The target is a DUF3127 domain-containing protein from the FCB group of bacteria, and the sequence used here may be a single domain of it.

Target sequence: MDLKITGTVKKLLEEQSGESQKGPWRKQEFILETEGNYPKQICIVQWGDNIDSFGVQIDERVTVSIDIASREYNERWYTDVKAWKVEREGSGGTPPMPDDEPFPDPAESGDGDGDGDDGLPF

The site lies across several strands and an adjoining loop, where aromatic side chains sit among charged ones. The binder is a 68-residue minibinder with three helices.

Starting design: SPASAADIVDDPFDDFRRIYERYRRERSEELEEQLEDLLAIMSNILSAAPDPAAEEKYQEAMRLLAAD

A model of the two together, with the target as the first chain:
Amino acid sequence: MDLKITGTVKKLLEEQSGESQKGPWRKQEFILETEGNYPKQICIVQWGDNIDSFGVQIDERVTVSIDIASREYNERWYTDVKAWKVEREGSGGTPPMPDDEPFPDPAESGDGDGDGDDGLPF
Amino acid sequence: SPASAADIVDDPFDDFRRIYERYRRERSEELEEQLEDLLAIMSNILSAAPDPAAEEKYQEAMRLLAAD
């Protein structure tokens, strides 16, 4: 089941990065404000190359496909909201995809996409 | 000491190291899942309450758990 939220990017939090044995990792959170009469703000995390390919910017209206999971520690539940796809309404607000280039570039989609979980080093 | 009782409470940043030491000796899927869950919890906590000392522990944990 696809979970999607449409809203406006209100804030980009500071990107964090480091090293792991699988190589460097990056993560960044952004705040998405939902639409309607009772707007909510949702902190959504993006990992690795998705940060660049999603290309979210403040004040941009986007639809975000998310994975939601919770984990318990010491009788408290921690919920993560992770973005795996970002779409734009009505126009080409999305950065150009590399597949508009000559054919020799499709290797990029084969380099790290085999595991289905983007940007996580573990 | 009573003033340090909160410091003695189980802490996911310190629990990661303890569970990782068991994982090194007794590799199991259950311990690996616990370690991955702790990484996600640590990331969540730091997101809500940034702290340099906890960040250092998180960076170390990320280095340790990558596929050996």

At the start, binder helix 1 meets target Tyr73. Helix 2 covers target Arg71, Tyr73 and Tyr78 and hydrogen bonds to Lys27, Glu29, Thr79 and Asp80. Helix 3 reaches target Ser17, Trp25 and Trp47. All structures and effects described here are computed rather than measured, with each effect drawn from a comparison of predicted interfaces.

## Round 1: N44D and L64T

Together, N44D and L64T are predicted to weaken binding severely, so the starting design remains the current lead. Binder Asn44, in helix 2, rests against target Tyr78 and hydrogen bonds to Asp80 and the backbone of Thr79. Binder Leu64, in helix 3, only grazes target Gln21. The variant cannot be placed reliably on the target. Aspartate lacks the amide's hydrogen bond donor and would put a negative charge beside Asp80, which makes N44D the likelier cause, although neither mutation is tested alone.

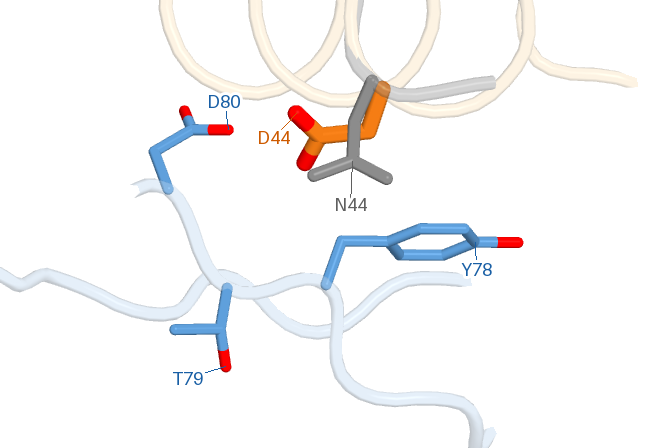
N44D overlaid on the earlier pose near target Tyr78, Thr79 and Asp80, with the old side chain gray, the new one orange and target residues blue. Only one of the repeated predictions is pictured each time, with dashes for its possible hydrogen bonds; the text goes by what most predictions agree on, which may be fewer bonds.

## Round 2: R63T

R63T is predicted to be tolerated, with essentially no change, and is not kept. Binder Arg63, in helix 3, only brushes target Glu19, Ser20 and Gln21. Threonine gains a hydrogen bond to the Glu19 backbone, while binder Asn44 loses its bond to target Asp80. The gain and the loss may offset each other.

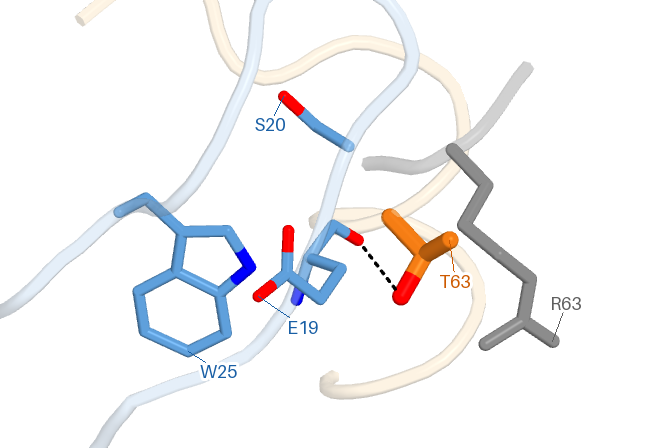
R63T with target Glu19, Ser20 and Trp25.

## Round 3: S47R and Q59R

Computed binding goes up with S47R and Q59R, and both enter the current lead. In helix 2, binder Ser47 hydrogen bonds to target Glu29, whereas arginine forms a salt bridge with it and also reaches target Cys43. In helix 3, binder Arg59 keeps the hydrogen bond that glutamine makes to the backbone of target Ser17. Pairing a long, positive side chain with Glu29 is a plausible source of the gain, but the two mutations are not separated here.

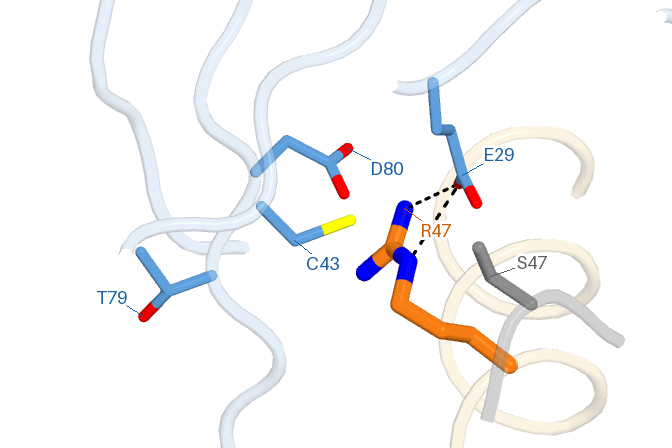
S47R with target Glu29, Cys43, Thr79 and Asp80.

## Round 4: R47P

R47P is computed to be strongly unfavorable and is dropped. It removes the binder arginine that pairs with target Glu29 and touches Cys43, and no dependable bound arrangement emerges. Proline also lacks a backbone amide hydrogen, so it may distort helix 2 close to binder Asn44 and Ile45.

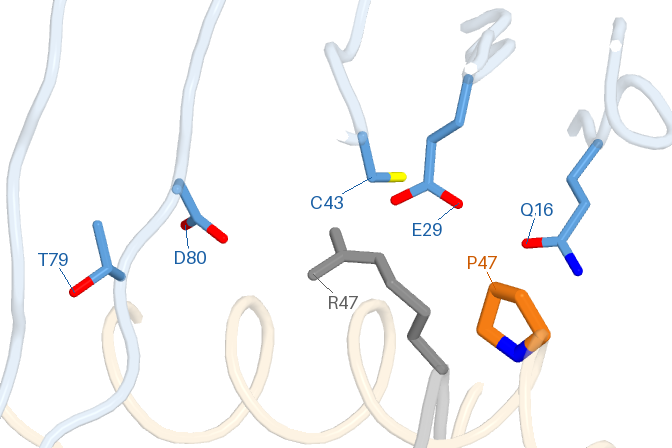
R47P with target Gln16, Glu29, Cys43, Thr79 and Asp80.

## Round 5: E32W

With E32W, computed binding goes down sharply, and the current lead stands. Binder Glu32, in helix 2, has only a glancing contact with target Lys22, yet the tryptophan variant has no well-defined position on the target. So small a contact does not explain so large an effect.

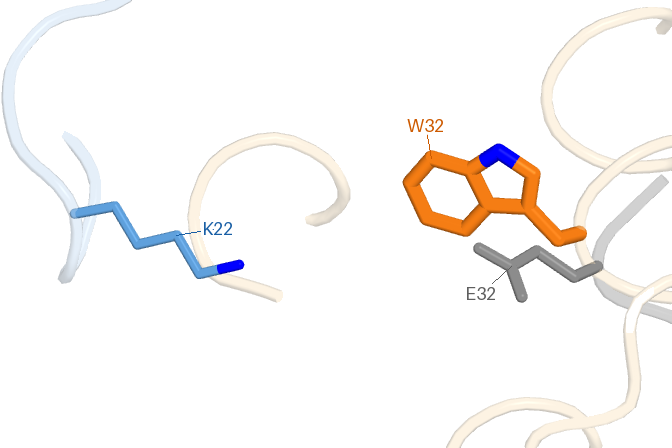
E32W beside target Lys22.

## Round 6: D10Q and D11F

The pair D10Q and D11F is predicted to be highly damaging and is set aside. In helix 1, binder Asp10 lies against target Asn74, and binder Asp11 hydrogen bonds through its backbone to target Tyr73. The variant's placement is uncertain. A backbone bond needs no particular side chain, so the mutations may instead disturb local shape or charge, and either could be responsible.

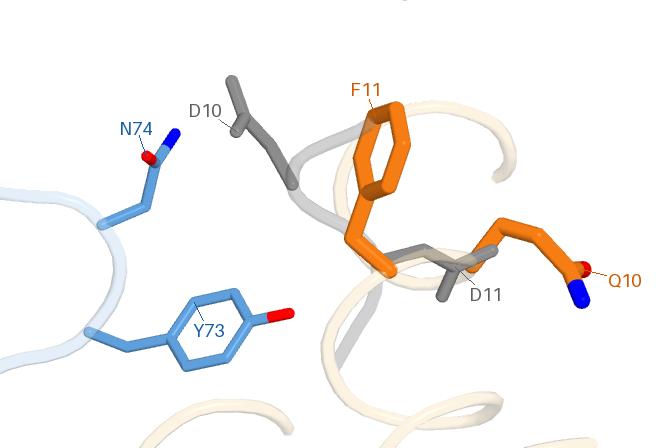
D10Q and D11F overlaid on the earlier pose, with target Tyr73 and Asn74.

## Round 7: R47Q

R47Q is predicted to weaken binding, so the binder keeps Arg47. Glutamine still lies against target Glu29, but the salt bridge and the contact with target Cys43 are gone. Because binder Arg59 is unchanged, this round isolates position 47. It suggests that a long polar side chain does not fully replace the charge and reach of arginine.

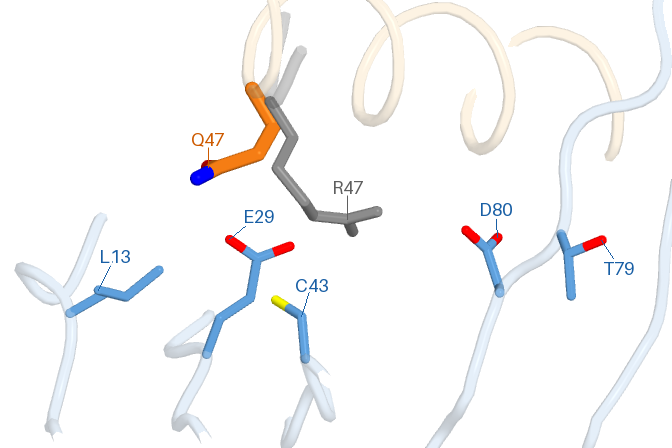
R47Q with target Leu13, Glu29, Cys43, Thr79 and Asp80.

## Round 8: E32R

E32R sends computed binding far down and is not adopted. The binder gives up the glutamate near target Lys22, and its bound position again becomes unclear. Tryptophan and arginine are both larger than glutamate and both remove its negative charge, so size or electrostatics may matter here. The faint contact cannot settle which.

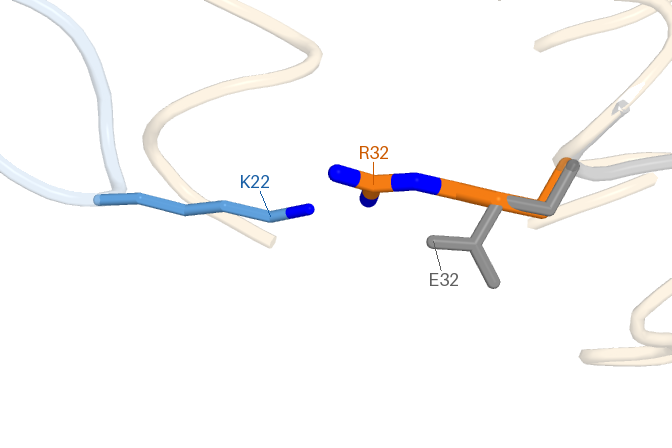
E32R overlaid on the earlier pose, beside target Lys22.

## Round 9: D37Y and A66Y

Combining D37Y with A66Y is computed to be very unfavorable, and neither is kept. Binder Asp37, in helix 2, sits against target Arg71 and forms a salt bridge with it. Binder Ala66, in the loop after helix 3, touches target Trp25 and hydrogen bonds through its backbone to target Ser20. The variant yields no trustworthy complex. Loss of the charge pair, crowding by the new rings, or both could account for this.

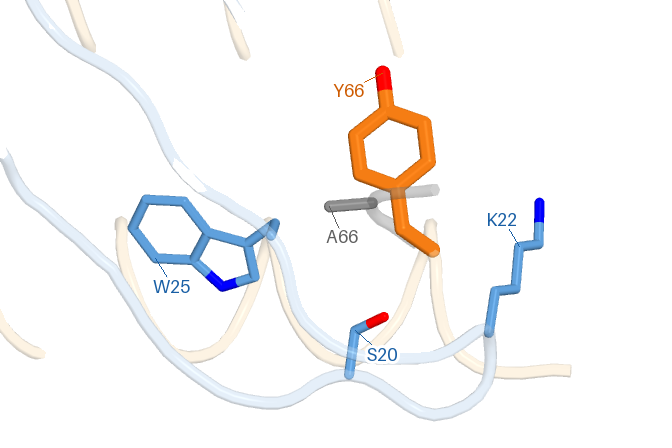
A66Y overlaid on the earlier pose, with target Ser20, Lys22 and Trp25.

## Round 10: I45T and R59A

I45T with R59A is predicted to weaken binding greatly, leaving the current lead unchanged. Binder Ile45, in helix 2, contacts target Tyr78, while binder Arg59 bonds to the backbone of target Ser17. Threonine offers the ring less nonpolar surface, and alanine has no side chain donor. With no reliable structure for the variant and both changes made at once, their shares are unknown.

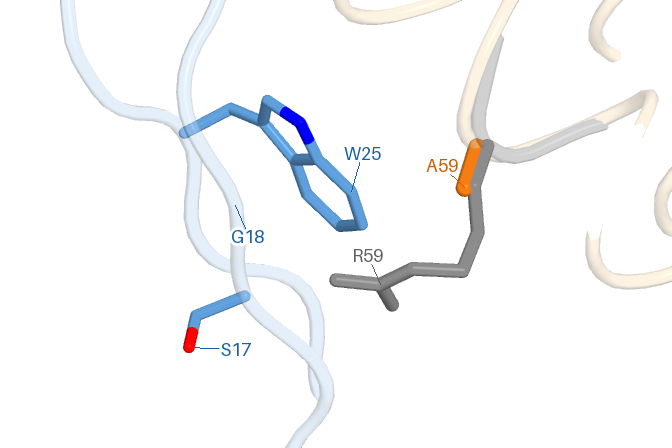
R59A overlaid on the earlier pose, with target Ser17, Gly18 and Trp25.

## Round 11: L65F

L65F is predicted to be advantageous and joins S47R and Q59R in the current lead. Binder Leu65, at the end of helix 3, hardly reaches target Lys22. Phenylalanine settles against that lysine, and its backbone gains a hydrogen bond to it. An aromatic face suits the long hydrocarbon stem of lysine, which may help seat this end of the helix on the target loop.

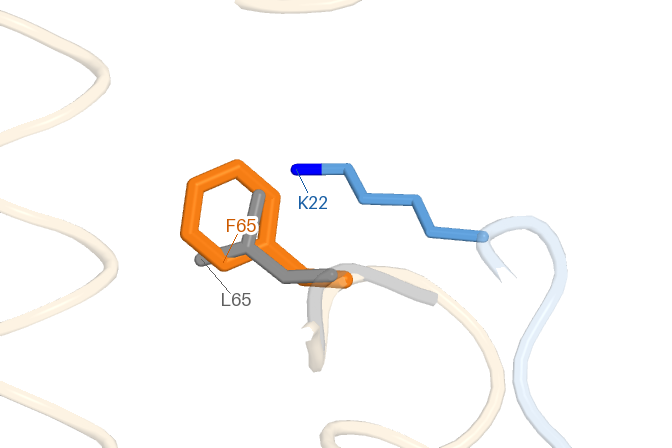
L65F beside target Lys22.

## Round 12: P12V

P12V is predicted to strengthen binding and is carried forward. At this position in binder helix 1, proline and valine both lie against target Tyr73. Elsewhere, binder Ala66 loses its contact with target Trp25, so the contacts offer no clear reason for the gain. Valine may keep the nonpolar contact while giving the helix a less constrained backbone.

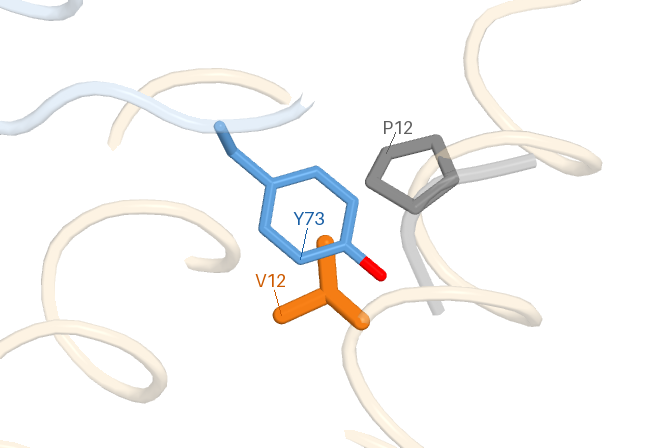
P12V beside target Tyr73.

## Round 13: A66M

Computed binding goes down with A66M, so alanine stays. Methionine in the binder's terminal loop lies against target Ser20 and Trp25, but the backbone hydrogen bond from Ala66 to Ser20 is lost. The added packing apparently does not make up for that bond.

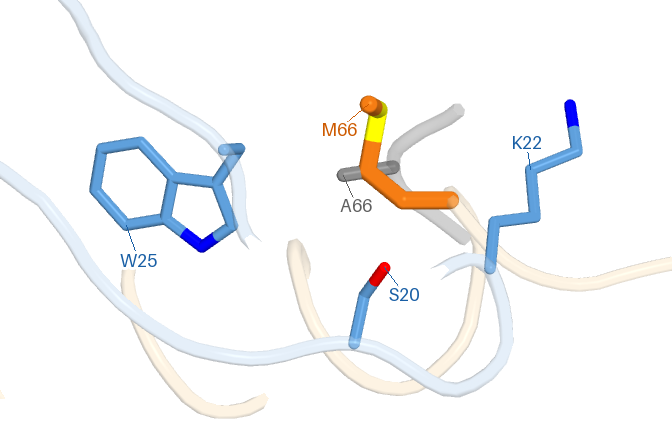
A66M with target Ser20, Lys22 and Trp25.

## Round 14: I41W

I41W is predicted to be severely damaging and is discarded. Binder Ile41, in helix 2, nestles among target Arg71, Tyr73 and Tyr78. With tryptophan there, the binder cannot be positioned with confidence. The rigid double ring is probably too large for the space that isoleucine fills.

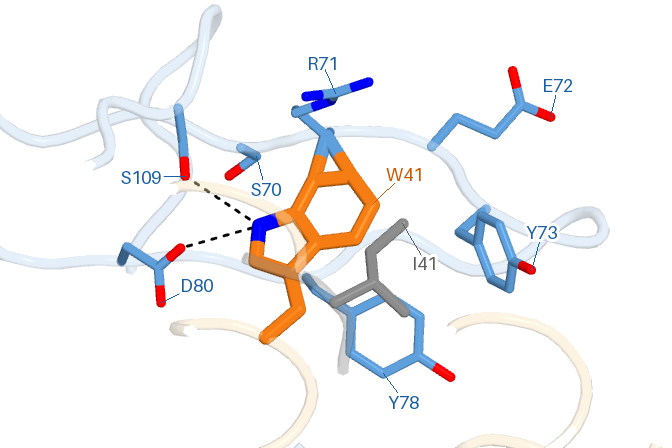
I41W with nearby target residues, including Arg71, Tyr73, Tyr78 and Asp80.

## Round 15: D68I

D68I lowers computed binding steeply and is not retained. Asp68, the binder's last residue, skims target Lys22 and Pro24, while isoleucine just reaches target Gln21. The binder shifts, and helix 3 loses the hydrogen bonds from its Tyr58 to target Lys27 and from its Arg59 to the target Ser17 backbone. Binder Met62 also leaves target Trp47. These losses may explain the drop, although the local contacts do not explain the shift.

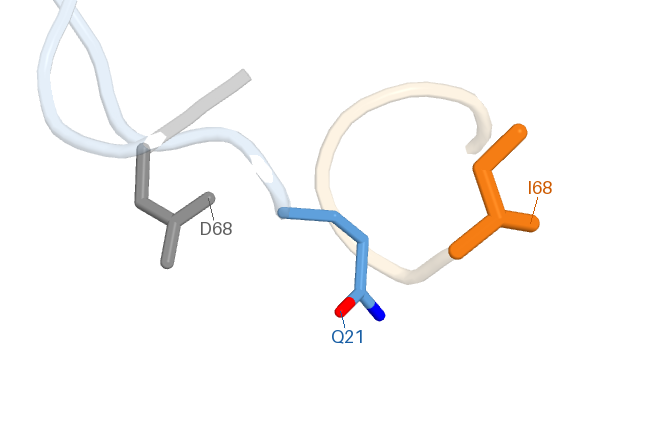
D68I near target Gln21, with the old binder overlaid on the new pose.

## Round 16: I41S

I41S is computed to be highly unfavorable, and the current lead keeps Ile41. Small, polar serine is unlikely to cover target Arg71, Tyr73 and Tyr78 as isoleucine does, and no convincing bound structure results. Taken with I41W, this suggests that the position needs a nonpolar side chain of closely matched size.

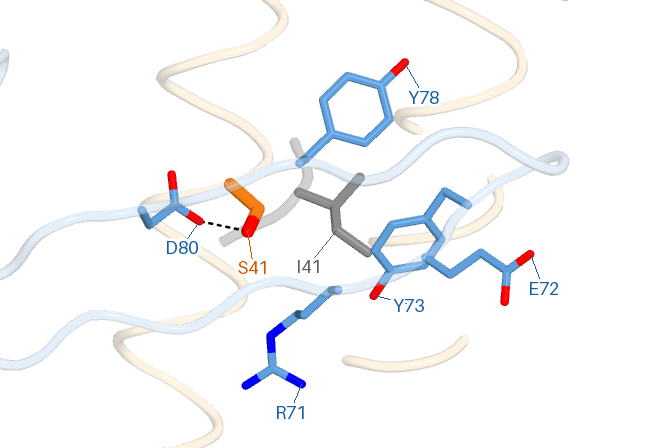
I41S with target Arg71, Glu72, Tyr73, Tyr78 and Asp80.

## Round 17: A40V and A66S

A40V and A66S together are predicted to weaken binding by a wide margin, and neither is carried forward. Binder Ala40, in helix 2, touches target Arg71, whereas valine meets target Val45, Trp47 and Asp80 in a shifted pose. Binder Ser66 contacts target Trp25 but lacks the backbone bond to target Ser20. Binder Asn44 loses its hydrogen bonds to target Thr79 and Asp80, as does binder Tyr58 to target Lys27. New packing seems to come at the cost of polar contacts, though either mutation could drive the shift.

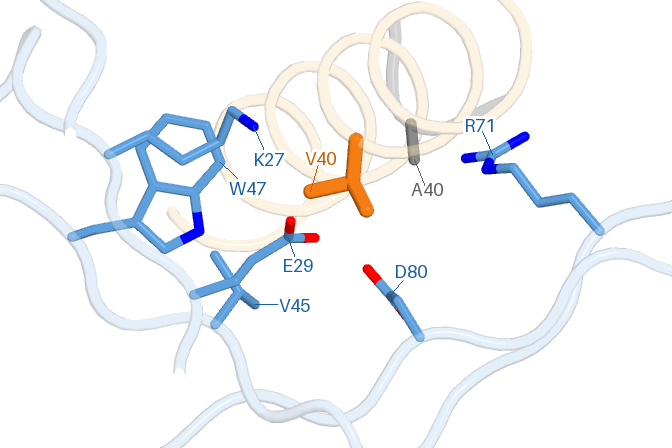
A40V with target Lys27, Glu29, Val45, Trp47, Arg71 and Asp80.

## The final design

The best design overall is the one from round 12, which carries P12V, S47R, Q59R and L65F. Its computed binding is far above that of the starting design, and its interface is predicted with confidence.

Final sequence: SPASAADIVDDVFDDFRRIYERYRRERSEELEEQLEDLLAIMSNILRAAPDPAAEEKYREAMRLFAAD

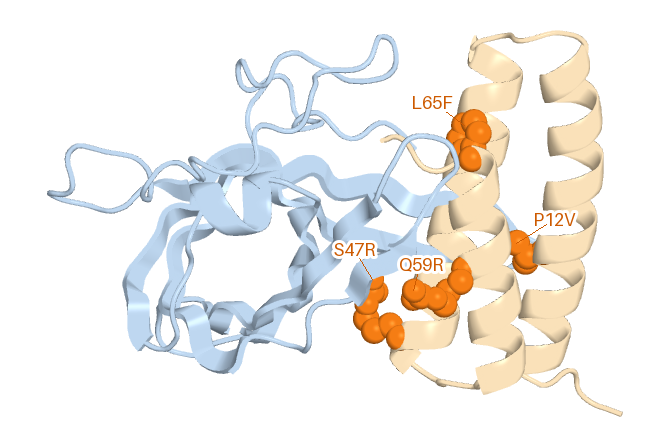
The whole final complex, with the target pale blue, the binder pale orange and the side chains changed from the start as orange spheres.

## What the predictions favor

The predictions favor a helix 2 with a snug nonpolar center. Binder Ile41 fits among target Arg71, Tyr73 and Tyr78, flanked by binder Leu38, Ala40 and Ile45. Position 47 does best with a long, positive side chain, and in the final complex its arginine forms salt bridges with target Glu29 and Asp80. Binder Asp37 opposite target Arg71 and binder Asn44 beside target Asp80 also look worth keeping, though each is changed only in a double mutant.

In helix 1, valine is favored over proline at position 12, against target Tyr73. Helix 3 holds target Lys27 through Tyr58, Ser17 through Arg59, and Trp25 and Trp47 through Met62. Phenylalanine is favored at binder position 65, although its Lys22 contact is not prominent in the final complex, and alanine suits position 66.

The predictions argue against a much larger or a small polar residue at binder position 41, against proline or glutamine at 47, and against gaining packing at the expense of existing hydrogen bonds. They also favor leaving binder Glu32 and Asp68 in place. Both hardly touch the target, yet every replacement tried sharply lowers computed binding.